The binder covers a surface of a Psychrobacter BON domain-containing protein made up of β-strands, a neighbouring helix and a loop that mixes acidic and hydrophobic residues. The binder is a nanobody, numbered sequentially along its chain. All structures and binding effects here are computed and would need confirming by experiment.

Target: MTQMHLRTAIFGSPRRTAIGVILMSSIVTTGCSTNYLTNSTEGTYGVPMTERTIPQRLLDRSIEHTVKINVYGLQENLQQTSRMSIDSFNSAVLLTGEVPTEAIKAEVSKVVGSMPDVRQVYNELTVGASKGYSATVHDGYITSKLMAKTAAANGVKASQIRAVTNNGVVYIMGRMTPTQQSHLIDIANSTVGITELVLLTTVVDDRGVKLGNDDIMYEDKSAVTP

Starting design: EVQLVESGGGLVQPGGSLTLSCAASGFTGPVLIDAWYRQAPGKKRELVAGIKSNGGTSYMDSVKGRFTISRDNAKNSVYLQMNSLRAEDTAVYYCARLTKNPDTGIQRNHWGQGTLVTVSS

Here is the predicted structure of the unmutated complex.
Amino acid sequence: MTQMHLRTAIFGSPRRTAIGVILMSSIVTTGCSTNYLTNSTEGTYGVPMTERTIPQRLLDRSIEHTVKINVYGLQENLQQTSRMSIDSFNSAVLLTGEVPTEAIKAEVSKVVGSMPDVRQVYNELTVGASKGYSATVHDGYITSKLMAKTAAANGVKASQIRAVTNNGVVYIMGRMTPTQQSHLIDIANSTVGITELVLLTTVVDDRGVKLGNDDIMYEDKSAVTP
Amino acid sequence: EVQLVESGGGLVQPGGSLTLSCAASGFTGPVLIDAWYRQAPGKKRELVAGIKSNGGTSYMDSVKGRFTISRDNAKNSVYLQMNSLRAEDTAVYYCARLTKNPDTGIQRNHWGQGTLVTVSS
Repeated sequence: MTQMHLRTAIFGSPRRTAIGVILMSSIVTTGCSTNYLTNSTEGTYGVPMTERTIPQRLLDRSIEHTVKINVYGLQENLQQTSRMSIDSFNSAVLLTGEVPTEAIKAEVSKVVGSMPDVRQVYNELTVGASKGYSATVHDGYITSKLMAKTAAANGVKASQIRAVTNNGVVYIMGRMTPTQQSHLIDIANSTVGITELVLLTTVVDDRGVKLGNDDIMYEDKSAVTP
Repeated sequence: EVQLVESGGGLVQPGGSLTLSCAASGFTGPVLIDAWYRQAPGKKRELVAGIKSNGGTSYMDSVKGRFTISRDNAKNSVYLQMNSLRAEDTAVYYCARLTKNPDTGIQRNHWGQGTLVTVSS
């Protein structure tokens, strides 16, 4: 509703400036929320450590929209000569699909990486001809199957992940415990049509502390002590 | 173009042995885990054995002492030695590889097409 009005109102002004203002407001809020005495921590006041807050979900949606504008603004016919999916999760941006040249692929990374709201860029674009609508539908079906199995299985909430499929390769963004990551890998292994699983996940312990490579999967008896 | 190609499956009598091989090609970057999964008819795919980058291994309880996972980095191959085979070991066996890009943290898990192991008298 008001987002369409805001887009119209900023015709002829630099979009990067408006995005920067939004990010600066988020920085102030984040600084205040690290105070354990006055602010809630994630997972303490109704938002589990593995889920995004409502403000973060809105910021991710705003990032996706702005990335789309900036990327397709790189050249006039890019939208017709490429097939891109743009997905943001906790301000990390995933780019999947096909673009026509290596130069465009590199330029997309540069533009997205320069955005103040973007924490990280995962450029998984391939160079080549666009695969077209039937590939998009098939990939969507694979994503739908994975998400249905996730919802049915318990242990990993669909809301804690974002799944995207490109050409049979499934990309998962999310924040999860080692047990949850193991479940998700098992679900992907049992989903027909998936040729590769790409994990863009942060694996955390019960306190939300990021875990290292040896602790990401398979409970180890040496990792029993917190 | 990454590939995992399983081989060595076949028909074997109870108590027999098989060695499964998984040839990997086209992979770049560090390997976190190589693993064998299996799927029996009408059952969910289950993790059988895994081998971590540090050489640490793990096994499902029902195969401990009978199965041994190993990796030959020079041949870029992963093996599953299966001894004392039982009817319940009948399944399609799949090789899987999890890699991590050390700069980006991106992890990739790829699977092969599988090799059938049938244990019957």

At the start, the binder's CDR3 pairs with a target strand, through backbone hydrogen bonds from Gln107 and Asn109 to target Leu199 and Leu197. Its framework meets the target helix at Asn189, while CDR1 and CDR2 face the target loop from Asn213 to Tyr218.

## Round 1: Ser58Gly

The Ser58Gly replacement in CDR2 is predicted to reduce affinity. Serine and glycine both only graze target Tyr218, but binder Ile33 loses its packing against that ring. Glycine's flexibility may loosen this part of the interface. The starting design remains the running best.

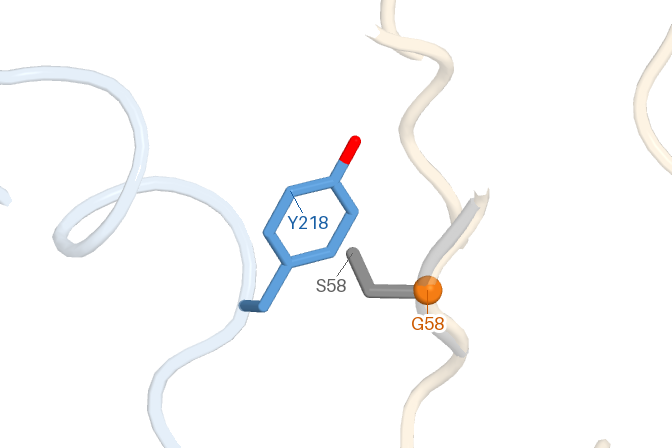
Ser58Gly near target Tyr218, with the old binder laid onto the new pose, the old side chain gray, the new residue orange and the target blue. Here and below, any dashes link polar atoms that lie close in one sampled model; a bond that most other predictions lack is treated as absent in the text.

## Round 2: Ile106Leu

Modelled binding weakens after Ile106Leu in CDR3. Isoleucine rests against target Tyr122 and Leu200, and leucine keeps both while also reaching target Glu124 and Val198. These contacts do not explain the loss, though β-branched isoleucine may better suit an extended backbone. Ile106 stays.

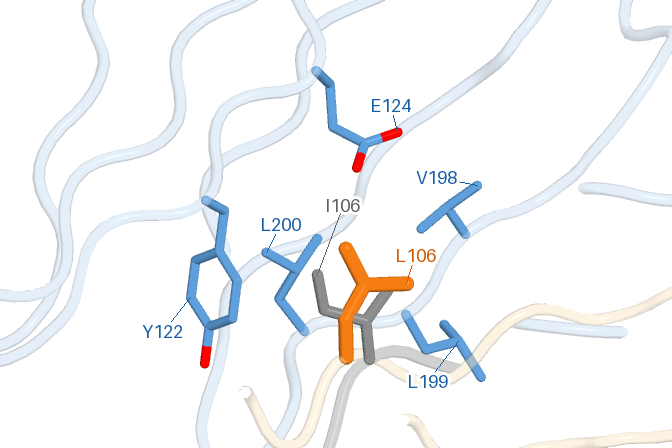
Ile106Leu among target Tyr122, Glu124, Val198, Leu199 and Leu200.

## Round 3: Ile33Glu and Asn109Leu

For Ile33Glu in CDR1 with Asn109Leu in CDR3, the prediction is essentially unchanged affinity. Leu109 keeps the backbone bond to target Leu197 and adds packing against target Ile185 and Met217. Glu33 still touches target Met217 and Tyr218, but brings a negative charge near target Asp215, and the binder shifts. Added packing may offset charge repulsion, though neither replacement is tested alone. Neither is kept.

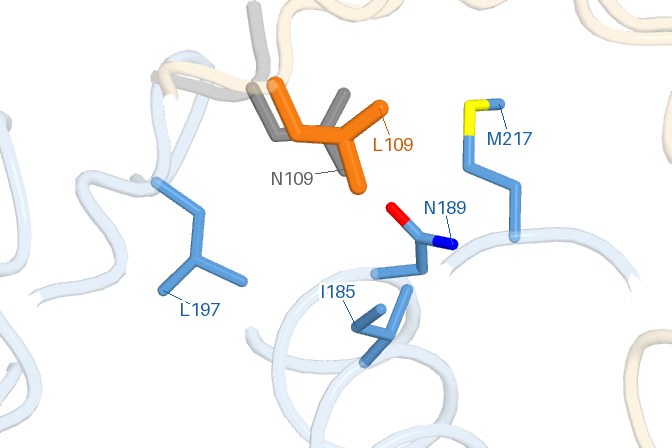
Asn109Leu with target Ile185, Asn189, Leu197 and Met217.

## Round 4: Leu32Tyr and Asn54His

The variant with Leu32Tyr in CDR1 and Asn54His in CDR2 is expected to lose affinity. Leu32 lies against target Asn213 and Asn54 brushes target Asp214, whereas neither new ring finds a stable contact. The binder moves, and its Lys52 and Lys100 lose their hydrogen bonds to the loop. The larger side chains may fit poorly, but their effects cannot be separated. Both are dropped.

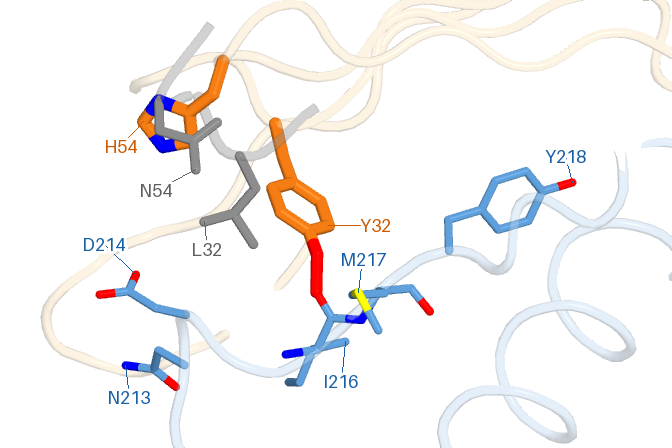
Leu32Tyr and Asn54His with target Asn213, Asp214, Ile216, Met217 and Tyr218.

## Round 5: Ser58Val and Asn109Phe

Together, Ser58Val and Asn109Phe are predicted to enhance affinity. Val58 packs against target Tyr218, which serine hardly reaches. Phe109 preserves the strand pairing with target Leu197 and extends to target Ile185 and Met217. Both plausibly bury more hydrophobic surface, although this round cannot divide the credit. The pair enters the running best.

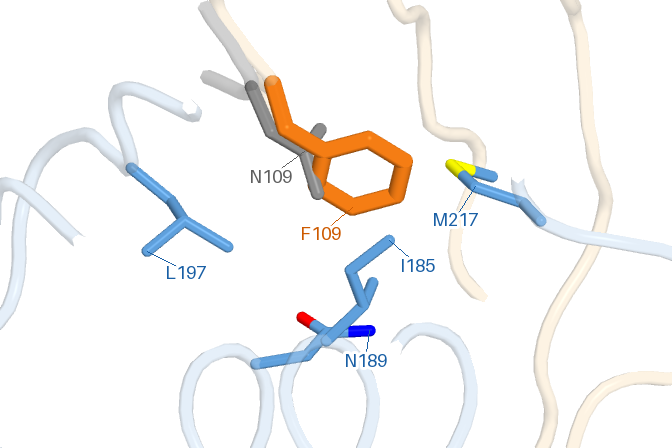
Asn109Phe with target Ile185, Asn189, Leu197 and Met217.

## Round 6: Phe109Ser

Computed binding falls sharply after Phe109Ser. Serine retains the backbone bond and contact with target Leu197, but gives up target Ile185 and Met217, and the pose changes. This suggests that a large hydrophobic side chain contributes substantially beyond the strand pairing. Phe109 stays.

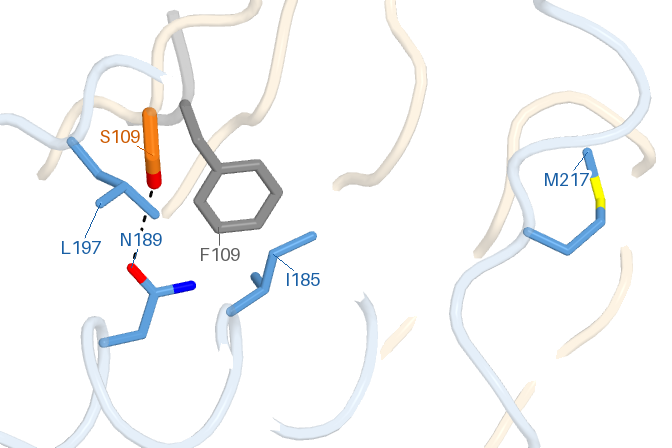
Phe109Ser with target Ile185, Asn189, Leu197 and Met217.

## Round 7: Gly56Arg

For Gly56Arg in CDR2, the prediction is a large gain of affinity. Glycine has no lasting contact, while arginine forms a salt bridge with target Asp215. A long, positive side chain probably suits this acidic loop. Binder Lys52, Thr104 and Gln107 also gain hydrogen bonds, although Phe109 loses touch with target Met217. Arg56 is carried forward.

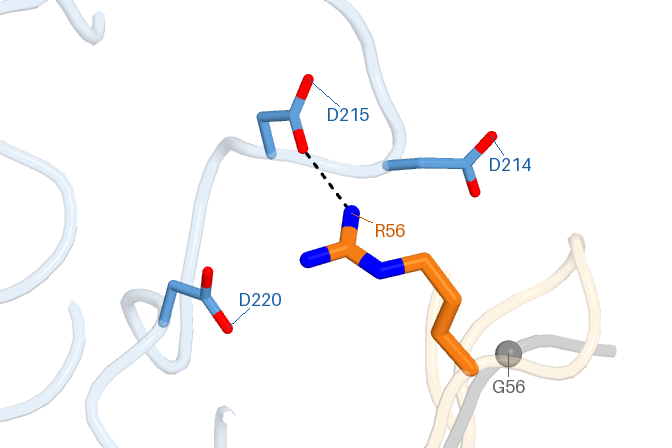
Gly56Arg beside target Asp214, Asp215 and Asp220.

## Round 8: Asn54Gly and Gln107Leu

The variant combining Asn54Gly and Gln107Leu is expected to lose affinity. Gly54 gives up most of asparagine's contact with target Asp214. Leu107 still pairs with target Leu199, but cannot make glutamine's hydrogen bonds to target Gln181 and Thr201. Either loss could matter, and neither replacement is kept.

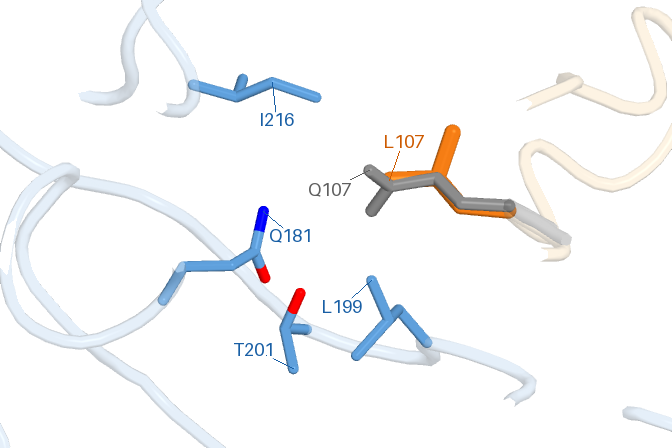
Gln107Leu with target Gln181, Leu199, Thr201 and Ile216.

## Round 9: Val58Ile

The Val58Ile replacement is about neutral for predicted affinity. Valine only skims target Tyr218 in the current running best, while isoleucine packs against it and reaches target Val224. The extra carbon seems tolerated without adding a clear benefit, so Val58 stays.

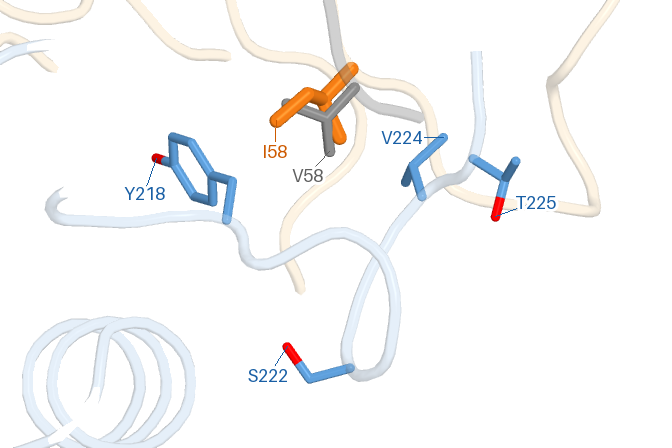
Val58Ile with target Tyr218, Ser222, Val224 and Thr225.

## Round 10: Gln107Leu

Modelled binding weakens after Gln107Leu alone. The pairing with target Leu199 again survives, and the hydrogen bonds to target Gln181 and Thr201 again disappear, which points to a role for glutamine's amide. This replacement could account for round 8, leaving the effect of Asn54Gly unresolved. Gln107 stays.

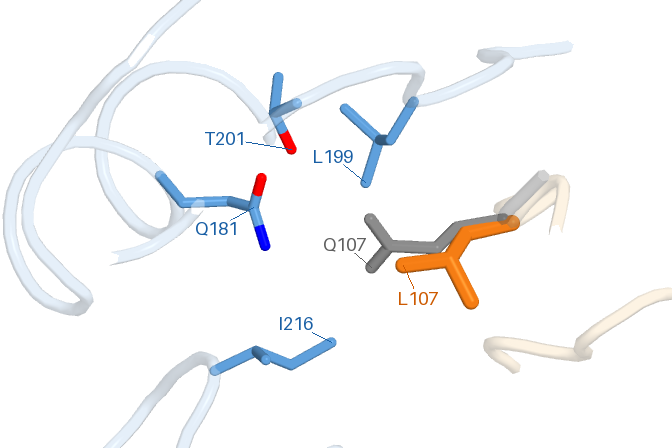
Gln107Leu beside target Gln181, Leu199, Thr201 and Ile216.

## Round 11: Val58Asn

For Val58Asn, the prediction is a large loss of affinity. Like valine, asparagine skims target Tyr218, and it also brushes target Met217. Nearby, binder Lys52 loses its bond to the backbone of target Met217, and binder Asn54 no longer packs against target Asp214. A polar amide may suit this hydrophobic spot poorly and unsettle CDR2. Val58 is retained.

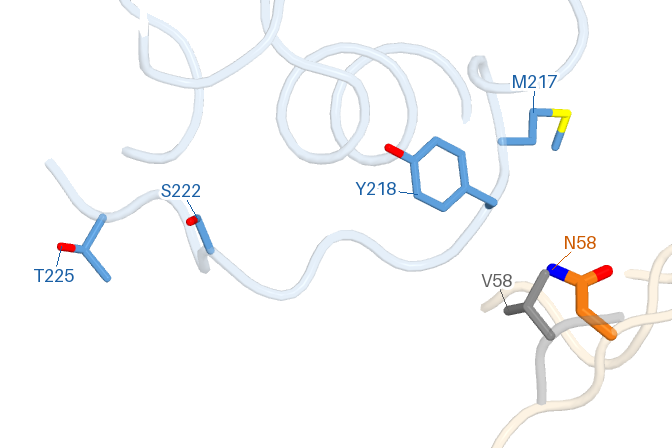
Val58Asn with target Met217, Tyr218, Ser222 and Thr225.

## Round 12: Gly29Asp

The Gly29Asp variant is expected to gain affinity. Neither residue at this CDR1 position holds a contact with the target, and binder Arg56 now pairs with target Asp220 in place of Asp215. The contacts do not explain the gain, although replacing glycine might steady CDR1. Asp29 joins the running best.

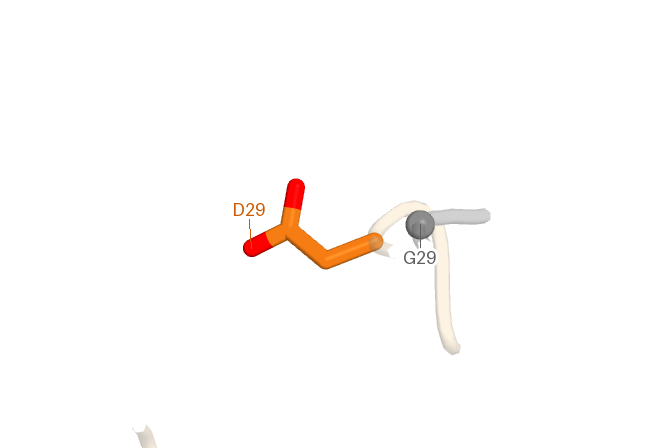
Gly29Asp, with no target residue close enough to be drawn.

## Round 13: Thr104Trp

The Thr104Trp replacement in CDR3 is predicted to reduce affinity. Threonine's backbone hydrogen-bonds to target Gln120, and tryptophan trades that bond for glancing contacts with target Gln120, Val121 and Tyr122. The bulky ring apparently finds nowhere to settle. Thr104 stays.

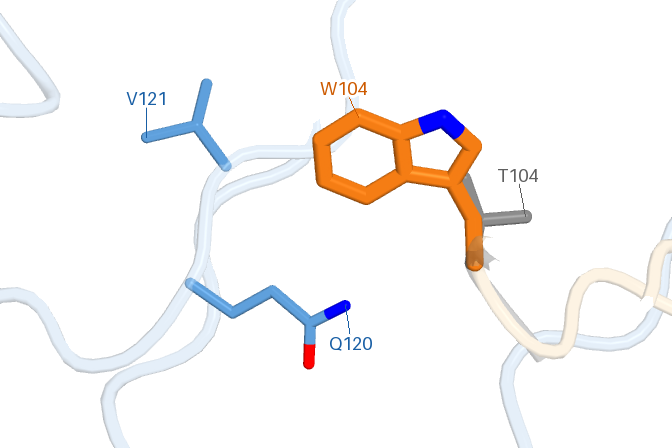
Thr104Trp near target Gln120 and Val121.

## Round 14: Gln107Ile

Computed binding drops steeply after Gln107Ile. Like leucine, isoleucine keeps the pairing with target Leu199 and forfeits the bonds to target Gln181 and Thr201, reinforcing the case for an amide here. Those shared contacts do not explain why isoleucine costs more. Gln107 is retained.

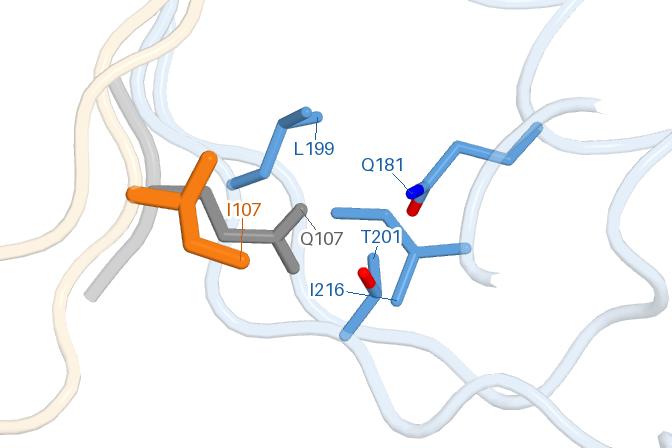
Gln107Ile with target Gln181, Leu199, Thr201 and Ile216.

## Round 15: Leu32Thr

For Leu32Thr, the prediction is much lower affinity. Leucine lies against target Asn213 and Ile216, and the shorter, polar threonine holds neither. Binder Ile33 also loses its packing against target Tyr218, and binder Tyr37 its hydrogen bonds to target Asp186 and Tyr218. Leu32 may therefore help seat a wider area, and it stays.

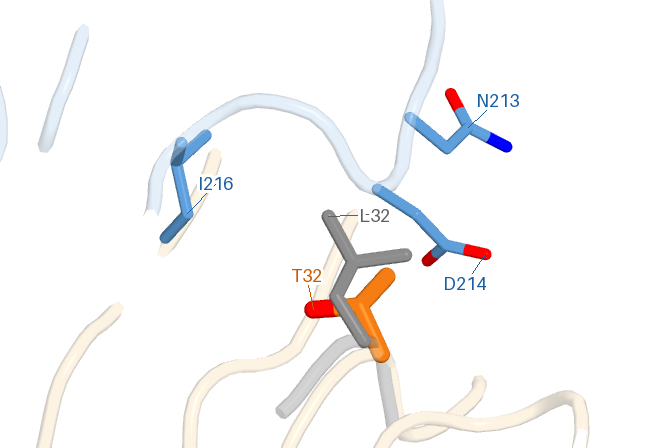
Leu32Thr near target Asn213, Asp214 and Ile216.

## Round 16: Ile33Leu and Lys52Val

The variant with Ile33Leu in CDR1 and Lys52Val in CDR2 is expected to bind far more weakly. Leu33 keeps target Met217 but loses Tyr218. Lys52 hydrogen-bonds to the target backbone at Asp214, Met217 and Tyr218, whereas valine only rests against Met217, and the binder shifts. Losing lysine's amino group is a plausible cause, but neither replacement is isolated. Both are dropped.

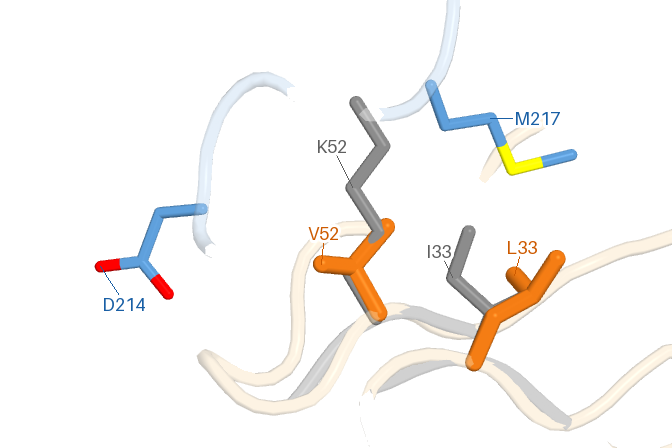
Lys52Val and Ile33Leu near target Asp214 and Met217, with the old binder laid onto the new pose.

## What the predictions favor

The best design overall comes from round 12 and carries Gly29Asp, Gly56Arg, Ser58Val and Asn109Phe. Its interface is modelled with confidence, and its predicted binding is far better than that of the start.

Final design: EVQLVESGGGLVQPGGSLTLSCAASGFTDPVLIDAWYRQAPGKKRELVAGIKSNGRTVYMDSVKGRFTISRDNAKNSVYLQMNSLRAEDTAVYYCARLTKNPDTGIQRFHWGQGTLVTVSS

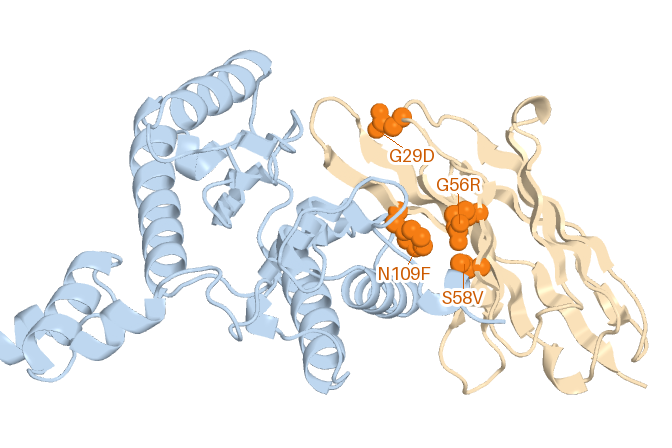
The whole final complex, with the target pale blue, the binder pale orange and the side chains that differ from the start as orange spheres.

Along the target's strands, the predictions favor a CDR3 that pairs backbone to backbone through positions 107 and 109. Binder position 109 does best with a large hydrophobic side chain, phenylalanine, against target Ile185 and Leu197. Position 107 prefers glutamine for its hydrogen bonds, and 106 prefers isoleucine to leucine. Binder Arg108 forms salt bridges with target Glu124 and Glu196, and framework Tyr37, Arg45 and Trp111 meet the helix, though none of these four is varied.

At the target's loop, the predictions favor a positive charge at binder position 56, leucine at 32, and valine or isoleucine at 58 beside target Tyr218. Binder Ile33 and Lys52 look worth keeping, on the evidence of paired replacements only, and Asp29 is favored without any direct contact.

The models argue against serine at binder position 109, aliphatic residues at 107, tryptophan at 104, glycine or asparagine at 58, and threonine at 32. Overall, they favor hydrophobic side chains where the target offers a nonpolar patch, provided existing hydrogen bonds are preserved.